One glutamate stood out at this site: it sat on a helix, while nearly all the rest of the patch lay along beta strands. The target was a ubiquinone-binding protein from Hahellaceae, possibly a single domain of it, and the binder was a nanobody. Every structure and outcome here came from computation, with binding judged from modelled interfaces and never measured.

The target sequence was: MRTPMQMFELVNDVEAYPKFLPWCRQVAVLSAGERAMTASLTVGKGRVLHSFTTRNTLSPHESIHMQLVDGPLSRLQGTWQFKPLGAEGCRVTLSLDYGLSGRLSSFAAEPLLQSMAGEVMDAFIKRAGELY

The starting nanobody was: QVQLVESGGGLVQAGGSLRLSCAASGAYSSIYVMTWFRQAPGKEREFVAAVFLDDGSTTYLPSVKGRFTISRDNAKNTVYLQMSSLKPEDTAVYYCGGVPRNSRSGRADRTYWGQGTQVTVSS

In silico complex, binder last:
Amino acid sequence: MRTPMQMFELVNDVEAYPKFLPWCRQVAVLSAGERAMTASLTVGKGRVLHSFTTRNTLSPHESIHMQLVDGPLSRLQGTWQFKPLGAEGCRVTLSLDYGLSGRLSSFAAEPLLQSMAGEVMDAFIKRAGELY
Amino acid sequence: QVQLVESGGGLVQAGGSLRLSCAASGAYSSIYVMTWFRQAPGKEREFVAAVFLDDGSTTYLPSVKGRFTISRDNAKNTVYLQMSSLKPEDTAVYYCGGVPRNSRSGRADRTYWGQGTQVTVSS
Repeated sequence: MRTPMQMFELVNDVEAYPKFLPWCRQVAVLSAGERAMTASLTVGKGRVLHSFTTRNTLSPHESIHMQLVDGPLSRLQGTWQFKPLGAEGCRVTLSLDYGLSGRLSSFAAEPLLQSMAGEVMDAFIKRAGELY
Repeated sequence: QVQLVESGGGLVQAGGSLRLSCAASGAYSSIYVMTWFRQAPGKEREFVAAVFLDDGSTTYLPSVKGRFTISRDNAKNTVYLQMSSLKPEDTAVYYCGGVPRNSRSGRADRTYWGQGTQVTVSS
């Protein structure tokens, strides 16, 4: 039912994230093309907000690689992969690698990032069931 | 369709200042964020600054924070980049970009670009 194309398009539709990710307050696409996108995400819980700007390198229907441009971390890299699973399915994986900057904002952001990483795959799978 | 025209580039010594302008015409109301990117010879186009047209909020490349200020004049459909404390590594062609709201497909490049304005910072 959910193909690599469908799952890639769901993940790449970053402007929809606030609709179904409660920790995601705002997303802005700063530039967009077939192979690349620069986006800014504002995430948080309660009154504590953090903004991350990433450059996303796109391999349509196969992968999205995210690199930090600006945010409360010394580095952030992420890779979504979308592999066919049979004729109509998709295996979706997310790998994250990040480092703390030693600044106070980096320490405040890490617990939120860990919570997001533990919940994000389930949220996207649930959203896919709502759309497809 | 939106047309973007940059101006204000030039040659300046290190430590100097320049103000870039980006005048927008056409369907400007469809644009929700205006950006500046730059490209040095042999390098990829690099994000510099953005301003959101609805609330005026901004974001910056870390290496230009505190030196560059993006601003807007909605009455003139113009966005500015005030650059101060310029360094030789800021030398590049500076491009104004405008991103339209609500492209759901993301399949084609939806960013409008100007033709660019050269900034050269001599040491």

Residues are numbered sequentially along each chain, without a standard antibody scheme, and all mutations were in the nanobody.

The first candidate, T35K, was disfavored by the calculation relative to the starting design. It replaced a small threonine in CDR1 with a long, positively charged lysine. The model could not place the nanobody reliably on the target with either residue, so no contact explained the decline.

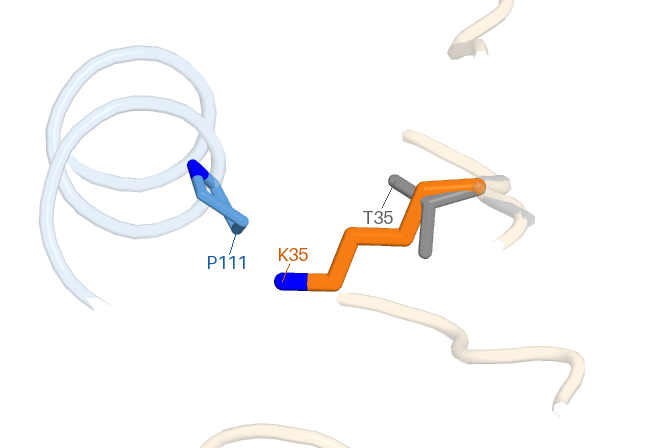
T35K near target P111, with the old binder laid onto the new pose, the old side chain in gray, the new one in orange and the target in blue. In every panel, a dashed line is a polar contact in that particular model; the text counts only contacts that most of the models share.

With V99L+R107M, the nanobody was again less likely to bind than the start, by the model. Both mutations lay in CDR3, where one enlarged a hydrophobic side chain and the other removed a positive charge. The added hydrophobicity brought no dependable binding arrangement, and the two effects could not be separated.

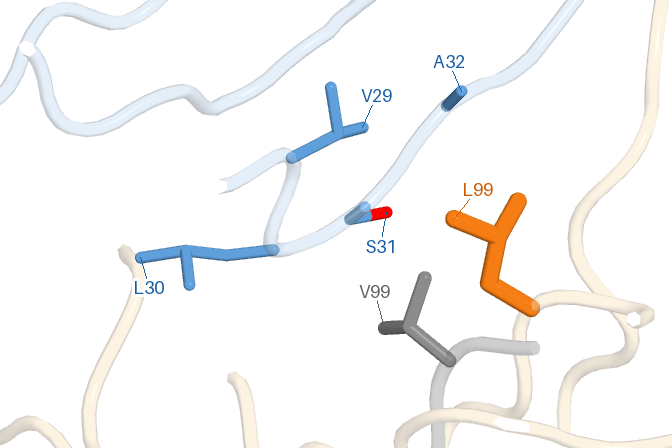
V99L beside target V29, L30, S31 and A32.

The calculation disfavored T35M+R110M as well. Flexible, nonpolar methionines replaced the CDR1 threonine and an arginine in CDR3. The nanobody's position remained uncertain, leaving no contacts to interpret.

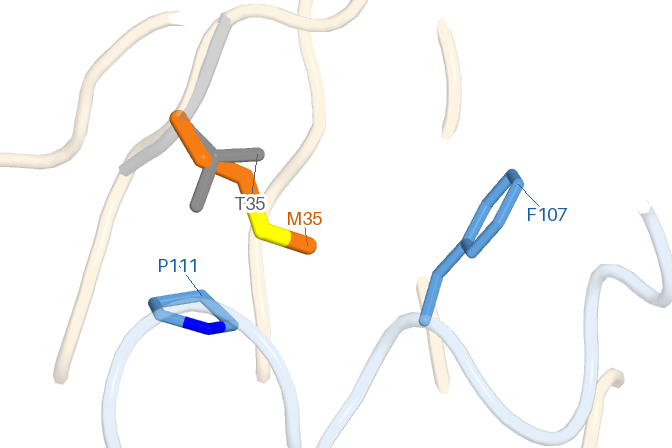
T35M near target F107 and P111, with the old binder laid onto the new pose.

Y32R+T111R left the nanobody about as likely to bind as the start, by the model. This time there were contacts to see. In CDR1, R32 hydrogen-bonded to the backbone of target V27 and rested against A28, while in CDR3, R111 lay against target V29 and bonded to its backbone. Arginine has the reach and the donors to meet exposed backbone carbonyls, but these contacts brought no overall gain, and the start remained the best design so far.

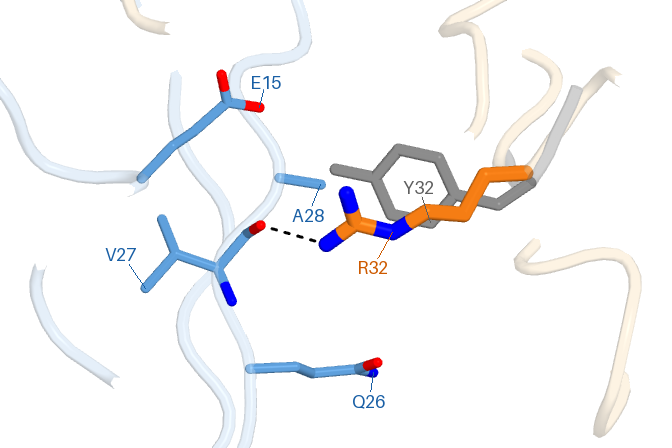
Y32R with target E15, Q26, V27 and A28, the old binder laid onto the new pose.

V99F was disfavored by the calculation. It put an aromatic ring in place of the CDR3 valine, and the model still found no convincing placement. Neither candidate with a larger residue here had helped, though the contacts could not say why.

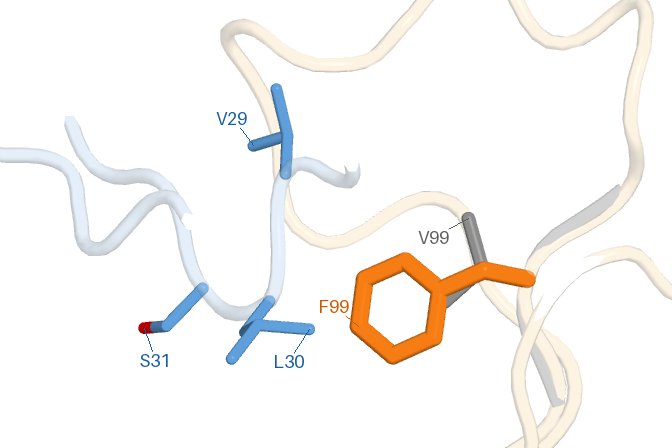
V99F beside target V29, L30 and S31, with the old binder laid onto the new pose.

F52W+G106S made the nanobody far more likely to bind, by the model, and became the best design so far. Where the start had lacked a defined position, W52 in CDR2 now packed against target S40. A small serine on a strand leaves room for a broad, flat ring, which may have suited tryptophan. S106 in CDR3 made no lasting contact with the target, but replacing glycine can restrict a loop's motion, so the credit belonged to the pair.

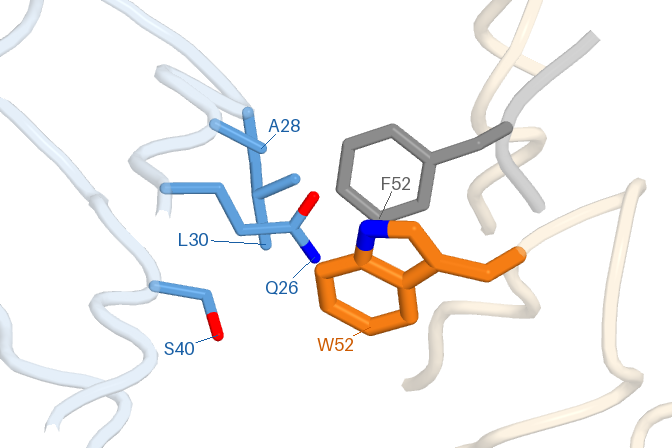
F52W with target Q26, A28, L30 and S40.

Made on this new background, D109E+R110P was strongly disfavored by the calculation. In the parent, CDR3 residue D109 had nestled against target A32 and hydrogen-bonded to its backbone, while its neighbor R110 formed a salt bridge with target E15, the helix glutamate. After the mutations, the nanobody no longer had a reliable placement. Proline removed the positive charge and constrained the backbone, and glutamate lengthened the acidic side chain. Either could have upset the loop.

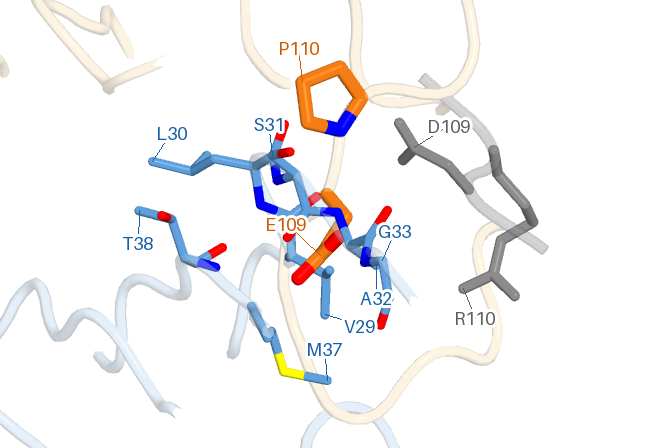
D109E+R110P laid onto the earlier design's pose, with target V29 through G33, M37 and T38.

By the model, V33A+V99N was much less likely to bind than the best design so far. V33 in CDR1 had only grazed target A28 and L30, whereas V99 had packed against L30. Neither replacement kept a consistent contact, and the nanobody adopted a different pose. Shrinking one valine and making the other polar plausibly deprived the target leucine of its hydrophobic cover.

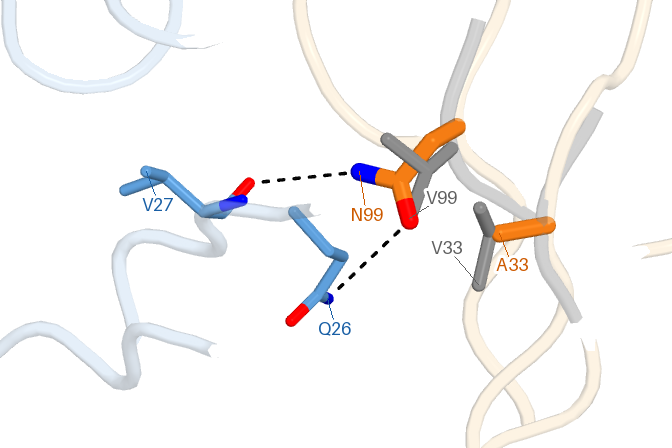
V33A+V99N near target Q26 and V27, with the old binder laid onto the new pose.

D109E+R110G was heavily disfavored by the calculation. The parent's contacts with target A32 and E15 again gave way to an uncertain placement. Flexible glycine had thus fared as poorly as rigid proline, which suggested that the missing arginine mattered. Both candidates also carried D109E, however, so that remained an inference.

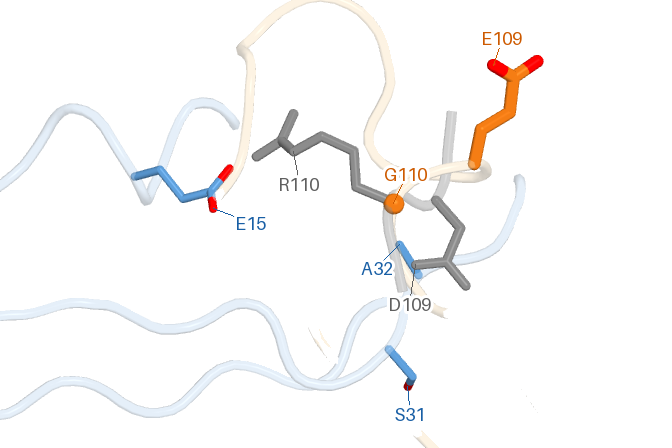
D109E+R110G with target E15, S31 and A32.

R110H, on its own, left the nanobody far less likely to bind, by the model. The salt bridge to target E15 vanished, and histidine found no stable partner on the target. Nanobody D109 also lost its hydrogen bond to the A32 backbone, and new packing of nanobody A50 against target L30 did not compensate. Histidine is shorter than arginine and mostly uncharged at neutral pH, so it probably offered neither the reach nor the charge for that glutamate.

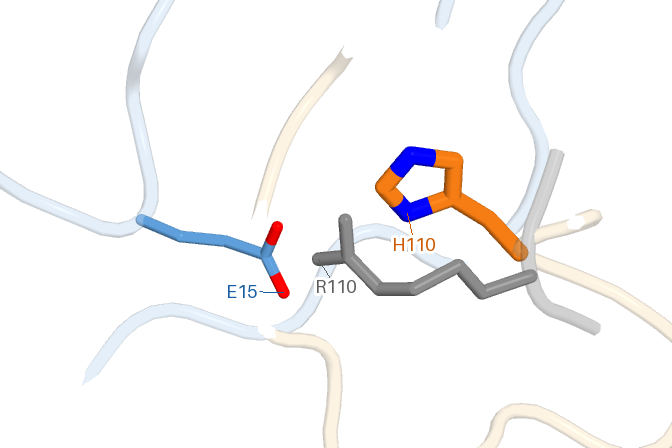
R110H and target E15.

The calculation also disfavored D109S, though less severely. Aspartate had both touched target A32 and bonded to its backbone, and serine maintained neither contact. A shorter, neutral side chain was probably a poorer acceptor at that distance. The design with F52W+G106S still stood.

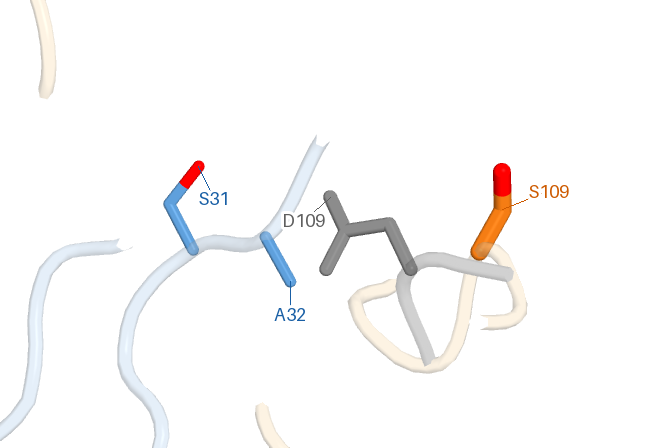
D109S beside target S31 and A32.

N102V+S103P was favored by the calculation and was carried forward. Both positions lay in CDR3, where N102 had just brushed target E15 and S103 had made no persistent contact. Neither new residue engaged the target, so contacts did not explain the gain. Valine and proline both limit backbone freedom and may have steadied the loop, but neither was tried alone.

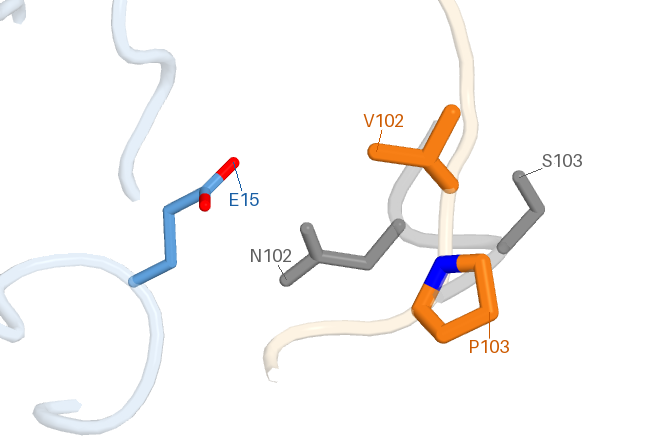
N102V+S103P near target E15.

Adding T111N made the nanobody more likely to bind, by the model, and gave a new best design so far. The CDR3 threonine had hydrogen-bonded to the backbone of target L30, and asparagine bonded to the backbone of both V29 and L30. Its amide can donate and accept at once, a good match for an exposed strand edge. The gain came even though nanobody R107 lost a salt bridge to target E9 and D109 let go of target A32. Those contacts were evidently dispensable in this arrangement.

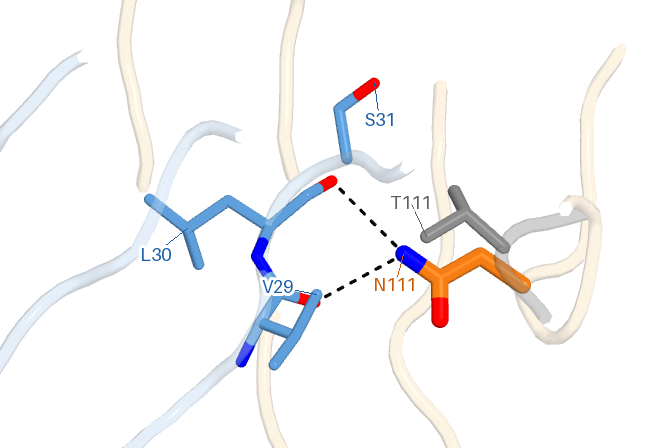
T111N with target V29, L30 and S31.

Against that design, Y32D+N111D was sharply disfavored by the calculation. Y32 had packed against target A28, and N111 had held the backbone of V29 and L30. With the aspartates, the model could no longer settle on a placement. Aspartate resembles asparagine in shape but cannot donate a side-chain hydrogen bond to a carbonyl, and it lacks tyrosine's ring. Extra negative charge near target E15 may also have hurt, although the pair left the blame unassigned.

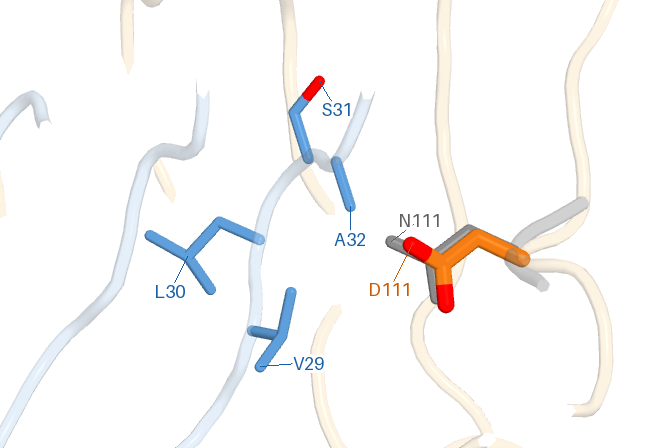
N111D laid onto the earlier design's pose, with target V29, L30, S31 and A32.

V33I+R110H was much less likely to bind than the best design so far, by the model. Isoleucine turned valine's glancing touch on target A28 and L30 into real packing against L30. Meanwhile, histidine gave up the salt bridge to target E15, and nanobody Y32 came away from A28. R110H had already been costly alone, so it was the likelier cause, and the value of V33I stayed unknown.

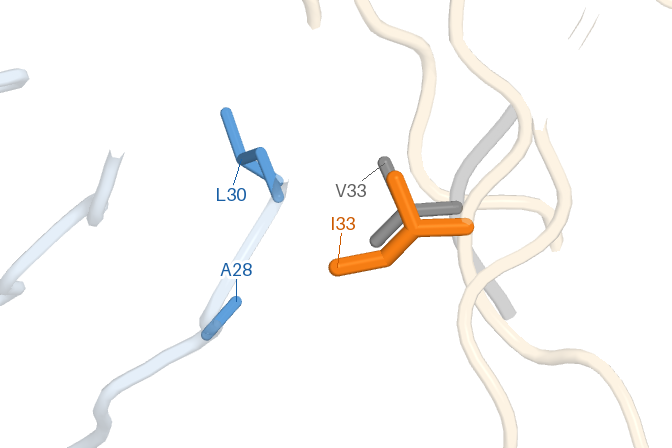
V33I with target A28 and L30.

The best design overall therefore carried F52W+N102V+S103P+G106S+T111N. The calculation favored it far above the start, and its interface was predicted with confidence.

Its sequence was: QVQLVESGGGLVQAGGSLRLSCAASGAYSSIYVMTWFRQAPGKEREFVAAVWLDDGSTTYLPSVKGRFTISRDNAKNTVYLQMSSLKPEDTAVYYCGGVPRVPRSSRADRNYWGQGTQVTVSS

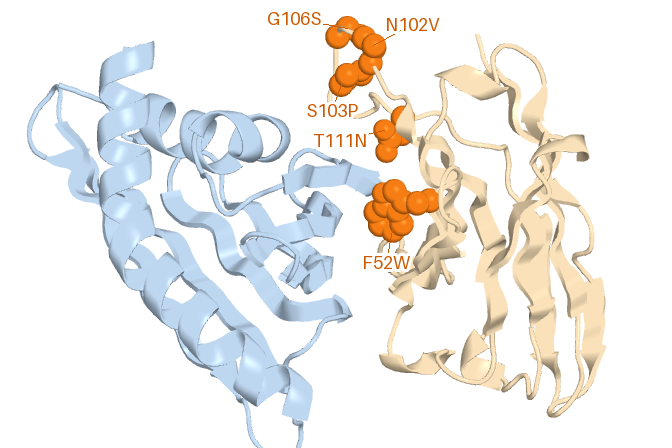
The final complex, with the target in pale blue, the nanobody in pale orange and the side chains that differ from the start as orange spheres.

So what did this target want? The predictions favored a long, positive side chain at nanobody position 110, facing target E15, and a neutral amide at 111, facing the backbone of V29 and L30. They also favored close, largely hydrophobic cover for target L30, supplied by nanobody T35, V99 and framework residues F37 and F47. Aromatic rings lay over small target residues, with Y32 on A28, W52 on S40 and W113 on S31. Tryptophan at 52 had helped only as part of a pair, as had the substitutions that may have stiffened CDR3.

Other modelled contacts were never probed by mutation. Nanobody T59, K65 and the backbone of Y60 made polar contacts with target D70, and T59 also bonded to T53. Nanobody E44 paired with target R55, F47 and P62 packed against V69, and A108 rested on G33.

Above all, the predictions argued for keeping R110, since every candidate that replaced it was disfavored. They also argued against trimming D109 to serine while it held the target backbone, placing aspartates together at 32 and 111, or making the valines around target L30 smaller and more polar.